An antibody Fv and its variants against an archaeal DUF2007 domain-containing protein

The starting design is an antibody Fv set against a DUF2007 domain-containing protein from Archaea, of which the sequence here may be a single domain.

Target: MCGNKAAWQIVVDGVESIDLELVGQRIEAAGFEVGIRTRLAWTFSGSADLTLYPSGKLLVKTQDKELAAQIAQDHVNSWVGA

Starting design: VH: QVQLQESGPGLVKPSETLSLTCTVSGFSISSNNWHWVRQAPGKGLEWLGVIYGGERTIYNTPFTSRLTISVDTSKNQFSLKLSSVTAADTAVYYCARHRDSDEDHWGQGTLVTVSS VL: EIVLTQSPDFQSVTPKEKVTITCRASQSVFTTLHWYQQKPDQSPKLLIKHATTLVSGIPSRFSGSGSGTDFTLTINSLEAEDAATYYCQQRFDKTKTFGQGTKLEIK

Predicted structure:
């Protein structure tokens, strides 16, 4: 997880691609609202602003380090993982 | 099944605070996005704001100083307060939930009239 | 602020005709543009999401097209029940603005 002026990049080890629709639905079920939906990326609004890429990378925009860590854990364990 | 229902006083005096509640059934309030939209008589839809996860709010620019959206998880409700109202705030007020993977859900709307 | 401008404001049409309603955004919203139908004294009903995706349960005579700044809602064979006001909404930025609406009447 990498912070960059309240932006955190989360890369999931061993994952090169994901099903954007499936992972996006899981993120939505966690309380996020889908914004932009393209083949290049999906964006979400919620407790933080998120961008999900086909590679499985997740960009998390928040100044709250603890929230970013929780989102990273959810992403790795629940949204991409299962 | 998700259902949303607006409630609150239908008449509010100028300069006072308009207060509405949306009661939600079928889903947990804390795991969704909750929107308020209004429509003045004979006019178009106007998006007011949203609350995410019960804590993070985003308001439409003209309303940032007057609008508060909040959640009461124990009653599975979210609320709108609009301070310092004038006749221009007379409208039908809708609560709504947007879900990309599912259906959009709206309350039936409630008319609030601002009048002396 | 992203402004959505619809055309026409009003249209009176005969059943079975094709109806086209346009929505122009003041800046690109990519495909994050949605269409609603609102009948008198009813809540808005989502018809099209993400510019082109027909919502489940909506009749196939409705379709949407466009991206960027120019979007179109099409009703291929108008039914009497389609008399309503139609709104576009962008959800690209944080403020989720609506177009001013297009009212359709049936002759």
């Amino acid at each position: 997880m990498c912070g960059n002026k309240a932006a955190w990049q989360i890369v999931v080890d061993g994952v090169e691609s994901i099903d954007l629709e499936l992972v996006g639905q899981r993120i939505e079920a966690a309380g996020f609202e889908v914004g932009i939906r393209t083949r290049l990326a999906w964006t979400f609004s919620g407790s933080a602003d998120l961008t999900l890429y086909p590679s499985g990378k997740l960009l998390v925009k928040t100044q709250d380090k603890e929230l970013a860590a929780q989102i990273a854990q959810d992403h790795v364990n629940s949204w991409v993982g299962a | 099944q998700v259902q949303l229902q607006e409630s609150g006083p239908g008449l509010v005096k100028p300069s006072e605070t308009l207060s509405l509640t949306c009661t939600v059934s079928g889903f947990s309030i804390s795991s969704n996005n909750w929107h308020w939209v209004r429509q003045a008589p004979g006019k178009g839809l106007e998006w007011l704001g949203v609350i995410y996860g019960g804590e993070r709010t985003i308001y439409n620019t003209p309303f940032t100083s007057r609008l508060t959206i909040s959640v009461d998880t124990s009653k599975n409700q979210f609320s709108l307060k609009l301070s310092s109202v004038t006749a221009a705030d007379t409208a039908v007020y809708y609560c709504a939930r947007h879900r990309d993977s599912d259906e959009d859900h709206w309350g039936q709307g409630t008319l609030v009239t601002v009048s002396s | 602020e992203i402004v959505l401008t619809q055309s026409p404001d009003f249209q009176s049409v005969t059943p079975k005709e094709k109806v086209t309603i346009t929505c122009r955004a003041s800046q690109s919203v990519f495909t994050t543009l949605h269409w609603y139908q609102q009948k008198p004294d009813q809540s808005p009903k989502l018809l099209i999401k993400h510019a082109t995706t027909l919502v489940s349960g909506i009749p196939s005579r409705f379709s949407g097209s466009g991206s960027g700044t120019d979007f179109t809602l099409t009703i291929n064979s108008l039914e009497a029940e389609d008399a309503a006001t139609y709104y576009c909404q962008q959800r690209f930025d944080k403020t989720k603005t609506f177009g001013q609406g297009t009212k359709l009447e049936i002759k």

All structures and binding outcomes here are computed, not measured. Residues are numbered sequentially along each chain, without an antibody numbering scheme.

The Fv covers the end of a helix and the neighbouring strands and loops. Heavy CDR1 and CDR2 gather around target Glu33, and heavy CDR2 extends along target Ser45 to Asp49. Heavy CDR3 lies against the helix at target Gln25, Glu28 and Ala29, with heavy Asp100 reaching across to target Val34 and Arg37. The light chain follows the target strand from Gly35 to Arg37. Each variant is made from the baseline, the best design so far, and is compared with it.

1. Heavy N33K puts a lysine in place of a CDR1 asparagine that rests against target Glu33. The predicted consequence for complex formation is a large loss, and the mutation is dropped. No reliable bound arrangement emerges, so the lysine's contacts are unknown. Its charge complements the glutamate, but its length may be more than this site can accommodate.

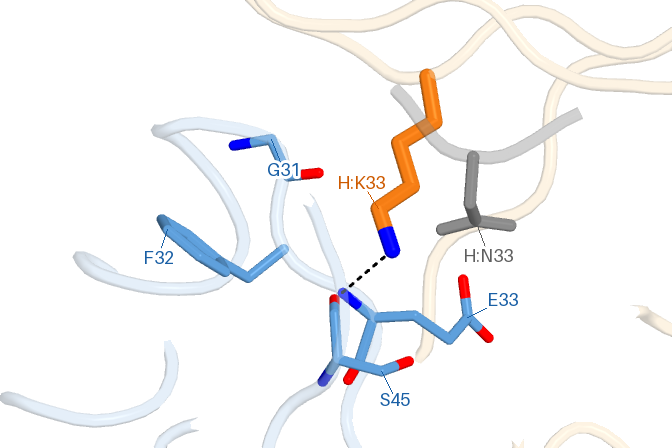
Heavy N33K, with the old side chain in gray, the new one in orange, and target Gly31, Phe32, Glu33 and Ser45 in blue. In every panel, a dashed line is a polar contact in that particular model; the text goes by what most predictions agree on, which may be fewer bonds.

2. Light H50E replaces the CDR2 histidine lying against target Arg37. What it produces is weaker predicted binding, so the baseline stands. The variant cannot be placed on the target with confidence. One possibility is that a carboxylate here gives up its surrounding water without reaching a geometry that pairs it with the arginine.

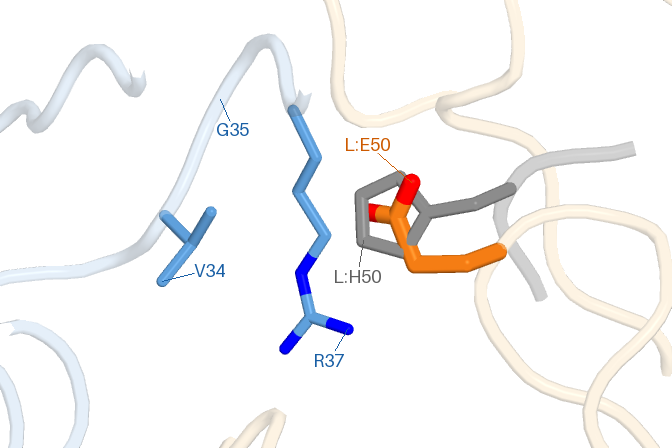
Light H50E beside target Val34, Gly35 and Arg37.

3. Heavy S31Y/Y52S alters two loops. Heavy Ser31 makes a main-chain hydrogen bond with target Gly31, while heavy Tyr52 hydrogen-bonds to target Glu33 and lies against it, Ser45 and Gly46. Following these mutations, the Fv is predicted to bind far more weakly, and neither is kept. The bound geometry is uncertain. Removing the ring at heavy 52 plausibly leaves a gap, though the added bulk at heavy 31 may contribute.

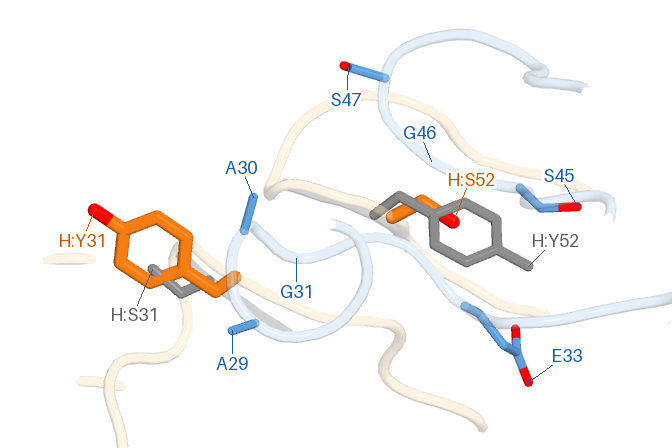
Heavy S31Y/Y52S laid onto the baseline pose, with target Gly31, Glu33, Ser45 and Gly46 among the residues drawn.

4. Heavy S31I changes only the serine whose backbone bonds to target Gly31. It makes essentially no difference to computed complex formation, and serine stays. Isoleucine keeps the same bond, presumably because only main-chain atoms are needed for it. Elsewhere, light Thr32 loses contact with target Gly35.

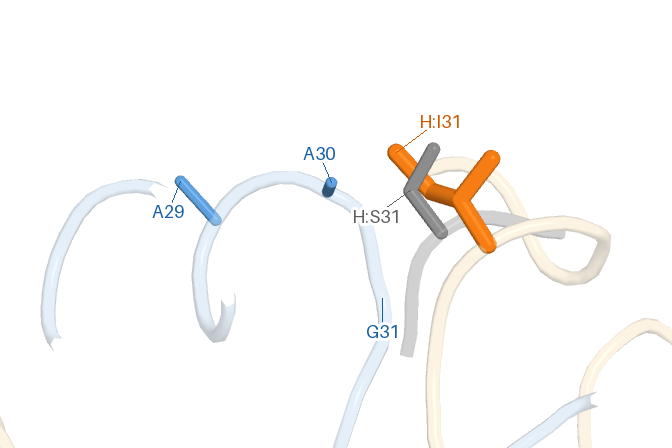
Heavy S31I near target Ala29, Ala30 and Gly31.

5. Light H50Q/T53E changes two CDR2 residues: the histidine that leans on target Arg37 and a threonine that only grazes it. The pair produces tighter predicted binding and enters the baseline. Light Gln50 retains the arginine contact and adds a hydrogen bond to the backbone of target Gly35, while light Glu53 forms a salt bridge with the arginine. A neutral amide suits an exposed backbone, and a carboxylate suits a guanidinium group, so either or both may explain the gain.

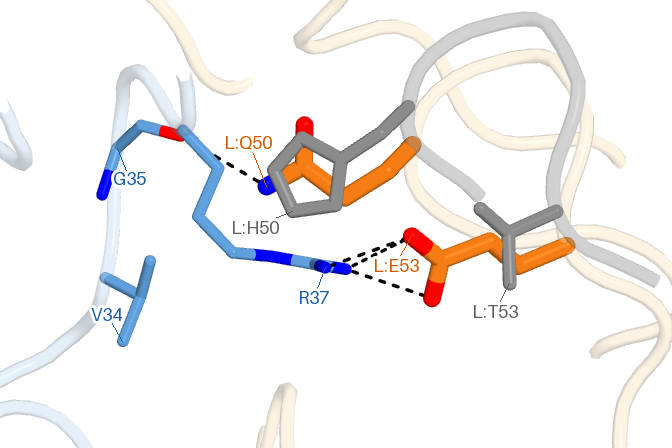
Light H50Q/T53E with target Val34, Gly35 and Arg37.

6. Light T32V exchanges a hydroxyl for a methyl group on the CDR1 residue touching target Gly35. Following T32V, the Fv is expected to bind more strongly, and valine is carried forward. It contacts both Gly35 and Ile36 of the target, although heavy Asn33 slips away from target Glu33. A nonpolar side chain of almost unchanged shape probably matches this hydrophobic patch better.

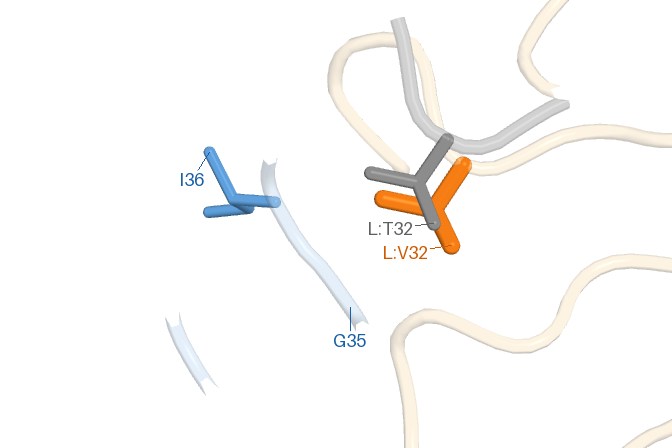
Light T32V against target Gly35 and Ile36.

7. Heavy S31K/Y52F replaces the serine backbone-bonded to target Gly31 and removes the tyrosine hydroxyl that bonds to target Glu33. The modelled effect on complex formation is negligible, leaving the baseline in place. Heavy Lys31 preserves the backbone bond. Heavy Phe52 gives up the glutamate but still covers target Ser45 and Gly46, which suggests that the ring matters more than its hydroxyl.

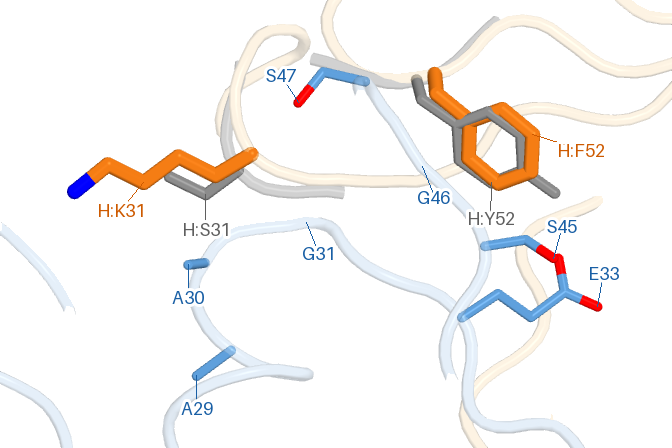
Heavy S31K/Y52F with target residues including Gly31, Glu33, Ser45 and Gly46.

8. Heavy H35F/light V32I replaces a histidine hydrogen-bonded to target Glu33 and enlarges the valine seated on target Gly35 and Ile36. What results is much weaker predicted binding, and both mutations are discarded. There is no dependable model of this complex. Phenylalanine cannot supply the histidine's hydrogen bond, and isoleucine may crowd the strand, but their effects cannot be separated.

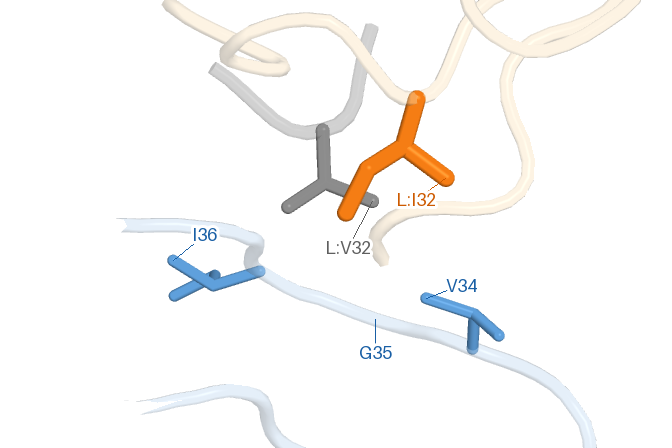
Light V32I beside target Val34, Gly35 and Ile36.

9. Heavy Y52H/R56Y changes two CDR2 contacts. The tyrosine engages target Glu33, Ser45 and Gly46; the arginine bonds to the backbone of target Gly46, lies along Ser47 and pairs with Asp49. With these mutations, the Fv is predicted to bind far more weakly, and the baseline holds. Its position on the target is unresolved. Loss of the salt bridge is a plausible cause, as is the smaller, more polar ring at heavy 52.

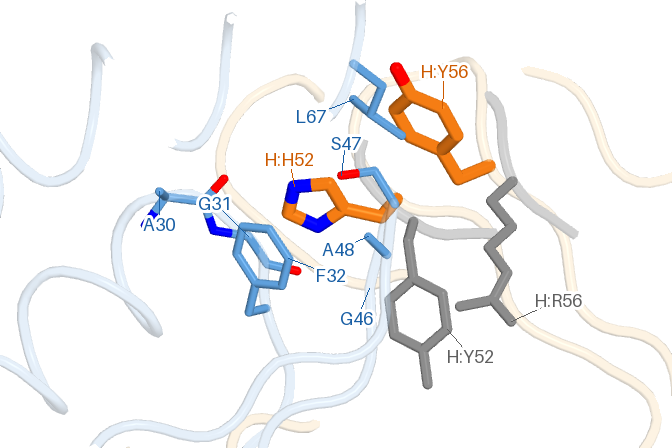
Heavy Y52H/R56Y laid onto the baseline pose, with target residues including Gly31, Gly46, Ser47 and Ala48.

10. Heavy Y52F, now alone, removes the hydroxyl bonded to target Glu33. It has no appreciable consequence for predicted complex formation, and tyrosine is retained. The ring still rests on target Ser45 and Gly46, and light Lys96 gains a salt bridge with target Glu33. This new partner may compensate for the missing hydrogen bond.

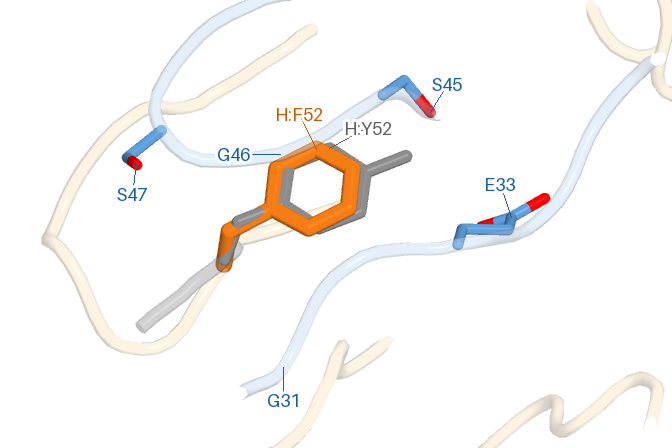
Heavy Y52F among target Gly31, Glu33, Ser45, Gly46 and Ser47.

11. Light V32Y puts an aromatic ring where valine meets target Gly35 and Ile36. It produces far weaker computed binding and is rejected. The tyrosine contacts target Val34 and Gly35 and hydrogen-bonds to the Val34 backbone, but leaves Ile36. Heavy His35 also loses its bond to target Glu33. The larger side chain probably disturbs the seating of the Fv, at a cost its new contacts do not repay.

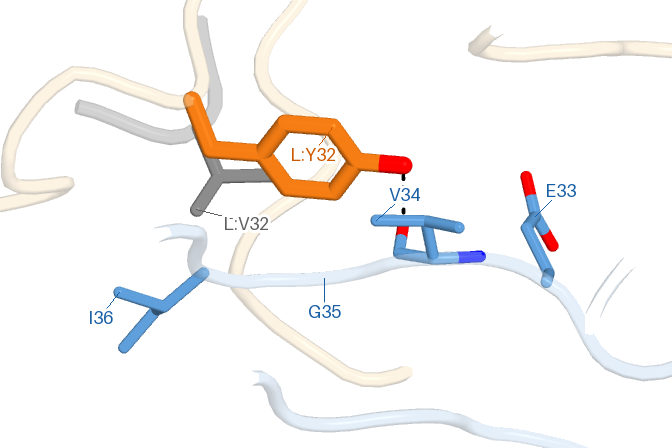
Light V32Y along target Glu33, Val34, Gly35 and Ile36.

12. Heavy N32E/S101K changes a CDR1 asparagine that skims target Gly31 and a CDR3 serine that touches target Gln25 and bonds to Glu28 through both backbone and side chain. Following the pair, the Fv is expected to bind more weakly, so neither is adopted. Heavy Glu32 remains peripheral, and heavy Asn33 regains contact with target Glu33. Heavy Lys101 keeps the Gln25 contact and backbone bond and forms a salt bridge with target Glu21, but lacks the side-chain bond to Glu28. That trade may be unfavorable, although the new charge at heavy 32 could also be responsible.

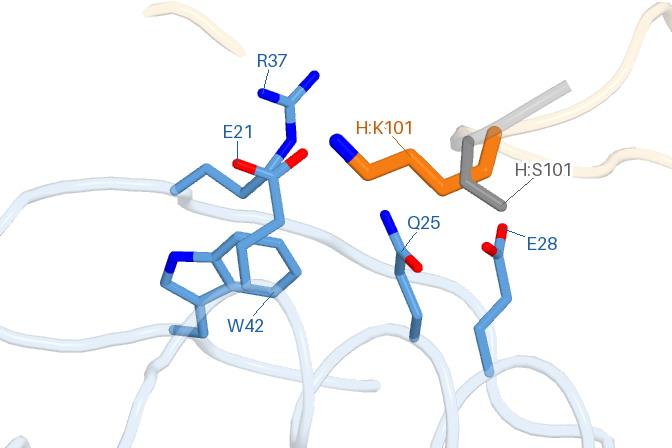
Heavy S101K with target Glu21, Gln25, Glu28, Arg37 and Trp42.

13. Light F92L substitutes leucine for the CDR3 phenylalanine resting on target Ile36. Predicted complex formation is about the same, and phenylalanine stays. Leucine touches the same isoleucine, suggesting that this contact calls for a hydrophobic surface that need not be aromatic.

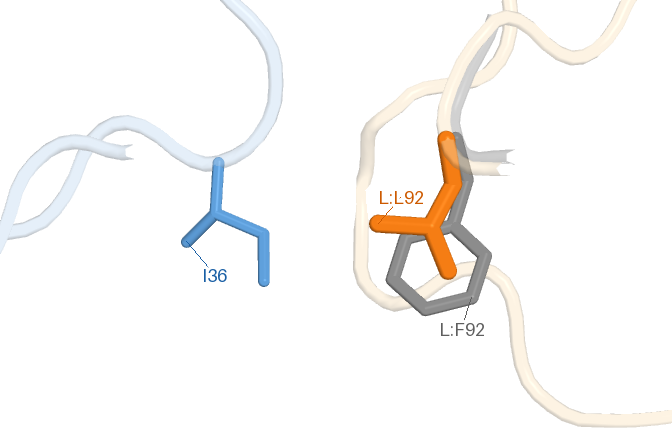
Light F92L next to target Ile36.

14. Heavy R99K exchanges the CDR3 arginine lying against target Glu28 for another basic residue. What it produces is essentially unaltered binding in the prediction, and the baseline is unchanged. Lysine makes the same contact, probably because either long, positive side chain can lie along this part of the helix.

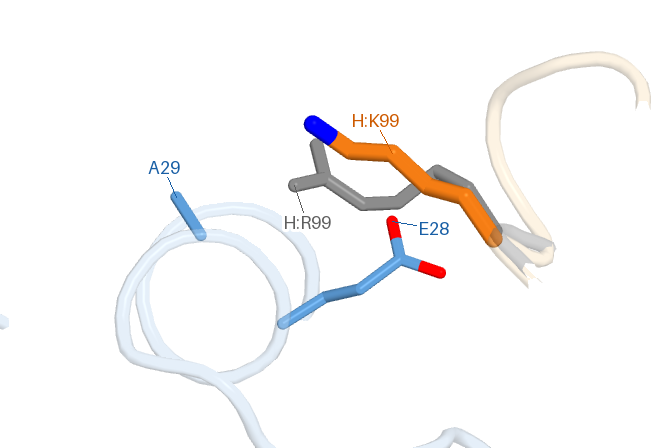
Heavy R99K beside target Glu28 and Ala29.

15. Heavy N32I/light E53R replaces the asparagine at the fringe of target Gly31 and the glutamate paired with target Arg37. After these mutations, the Fv is predicted to bind far more weakly, and both are dropped. Heavy Ile32 still makes only marginal contact, whereas light Arg53 brings a positive charge close to the target arginine. Turning attraction into repulsion is the likeliest explanation, though neither mutation is examined alone.

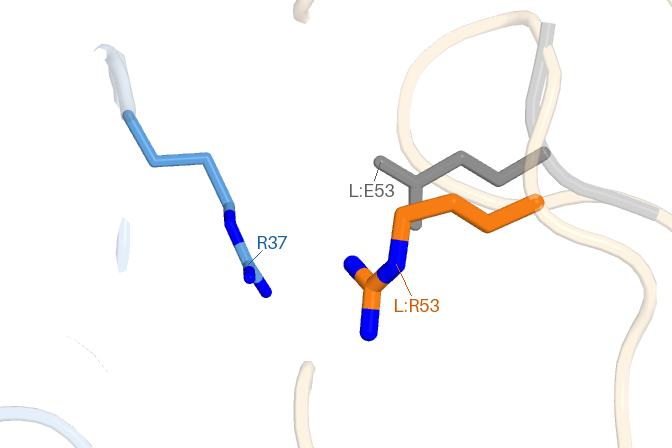
Light E53R and target Arg37.

16. Heavy R99K/light R91Y repeats the exchange beside target Glu28 and replaces a light CDR3 arginine that just reaches target Glu33. The computed consequence for complex formation is a loss, so both arginines stay. Heavy Lys99 keeps its contact, light Tyr91 settles against target Glu33, and heavy Ser101 parts from target Gln25. Since R99K alone is neutral, suspicion falls on R91Y, which may remove useful positive charge near the glutamate.

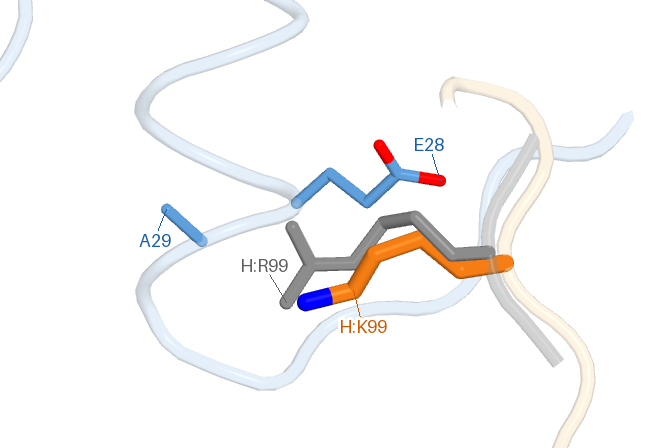
Heavy R99K in this variant, with target Glu28 and Ala29.

17. Heavy G53S adds a small side chain to a CDR2 glycine that has no consistent contact with the target. It produces tighter predicted binding and joins the baseline. The serine only brushes target Ala30 and Ser47. Heavy Asn33 again rests against target Glu33, while heavy Tyr52 stops leaning on that glutamate but keeps its hydrogen bond. These contacts do not clearly explain the gain; serine may make the loop less flexible.

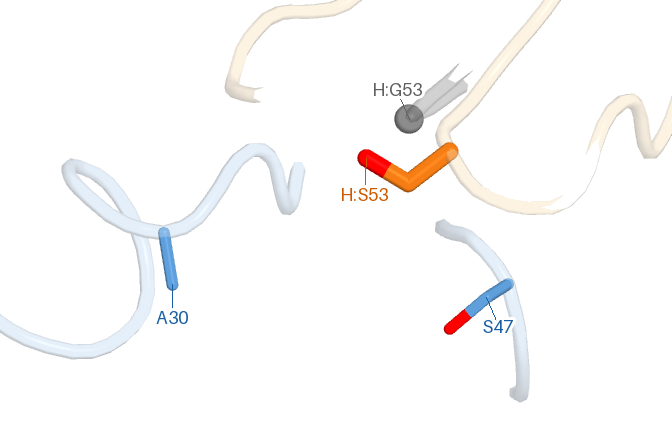
Heavy G53S near target Ala30 and Ser47.

18. Heavy S30T adds a methyl group to a CDR1 serine with no lasting target contact. Following S30T, the Fv is expected to bind about as strongly as before, and the mutation is not kept. Threonine also stays clear of the target, which probably explains the indifference.

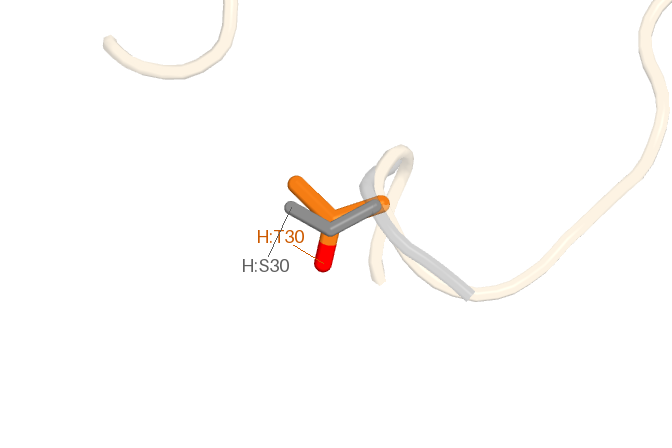
Heavy S30T, with no target residue close enough to be drawn.

The best design overall is variant 17, carrying heavy G53S and light T32V/H50Q/T53E. Its predicted binding is far better than that of the starting design, and its interface is modelled with confidence.

Final design: VH: QVQLQESGPGLVKPSETLSLTCTVSGFSISSNNWHWVRQAPGKGLEWLGVIYSGERTIYNTPFTSRLTISVDTSKNQFSLKLSSVTAADTAVYYCARHRDSDEDHWGQGTLVTVSS VL: EIVLTQSPDFQSVTPKEKVTITCRASQSVFTVLHWYQQKPDQSPKLLIKQATELVSGIPSRFSGSGSGTDFTLTINSLEAEDAATYYCQQRFDKTKTFGQGTKLEIK

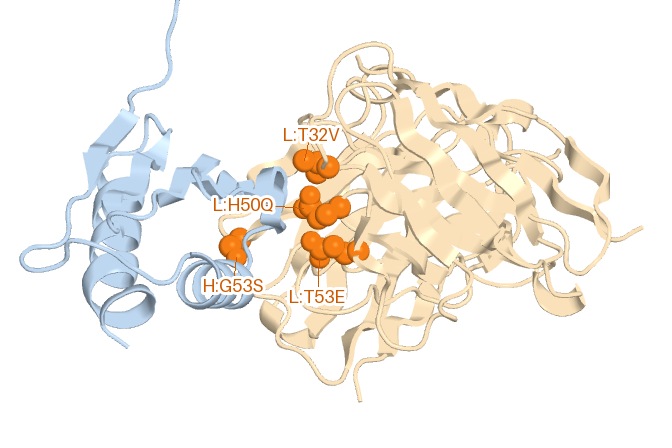
The whole final complex, with the target in pale blue, the binder in pale orange and the side chains that differ from the start as orange spheres.

The predictions favor a binder that gives the target's charged residues complementary partners. Target Glu33 takes hydrogen bonds from heavy His35 and Tyr52, with a compact Asn33 alongside in the same chain and, probably, help from the charge of light Arg91. Target Arg37 is met by acids at heavy 100 and light 53, and by a neutral glutamine at light 50 that also bonds to the strand backbone. Heavy Arg56 pairs with target Asp49, while heavy Arg99, Asp100 and Ser101 hold the helix at target Glu28. Several of these assignments rest on contacts or paired mutations alone.

The favored nonpolar contacts are a small hydrophobic residue at light 32, over target Gly35 and Ile36, and phenylalanine or leucine at light 92, with light Phe30 also touching that isoleucine. Heavy 52 accepts tyrosine or phenylalanine, heavy 99 accepts arginine or lysine, and heavy 53 does better with serine than glycine. Heavy 30 and 31 allow some latitude.

The predictions disfavor lysine at heavy 33, glutamate at light 50 and tyrosine at light 32. Less directly, they argue against positive charge at light 53, a small or more polar replacement at heavy 52, and removal of the side chains that complement target Glu28, Glu33 and Asp49. On this surface, an opposite charge or an extra hydrogen bond appears to help only when the side chain carrying it also fits.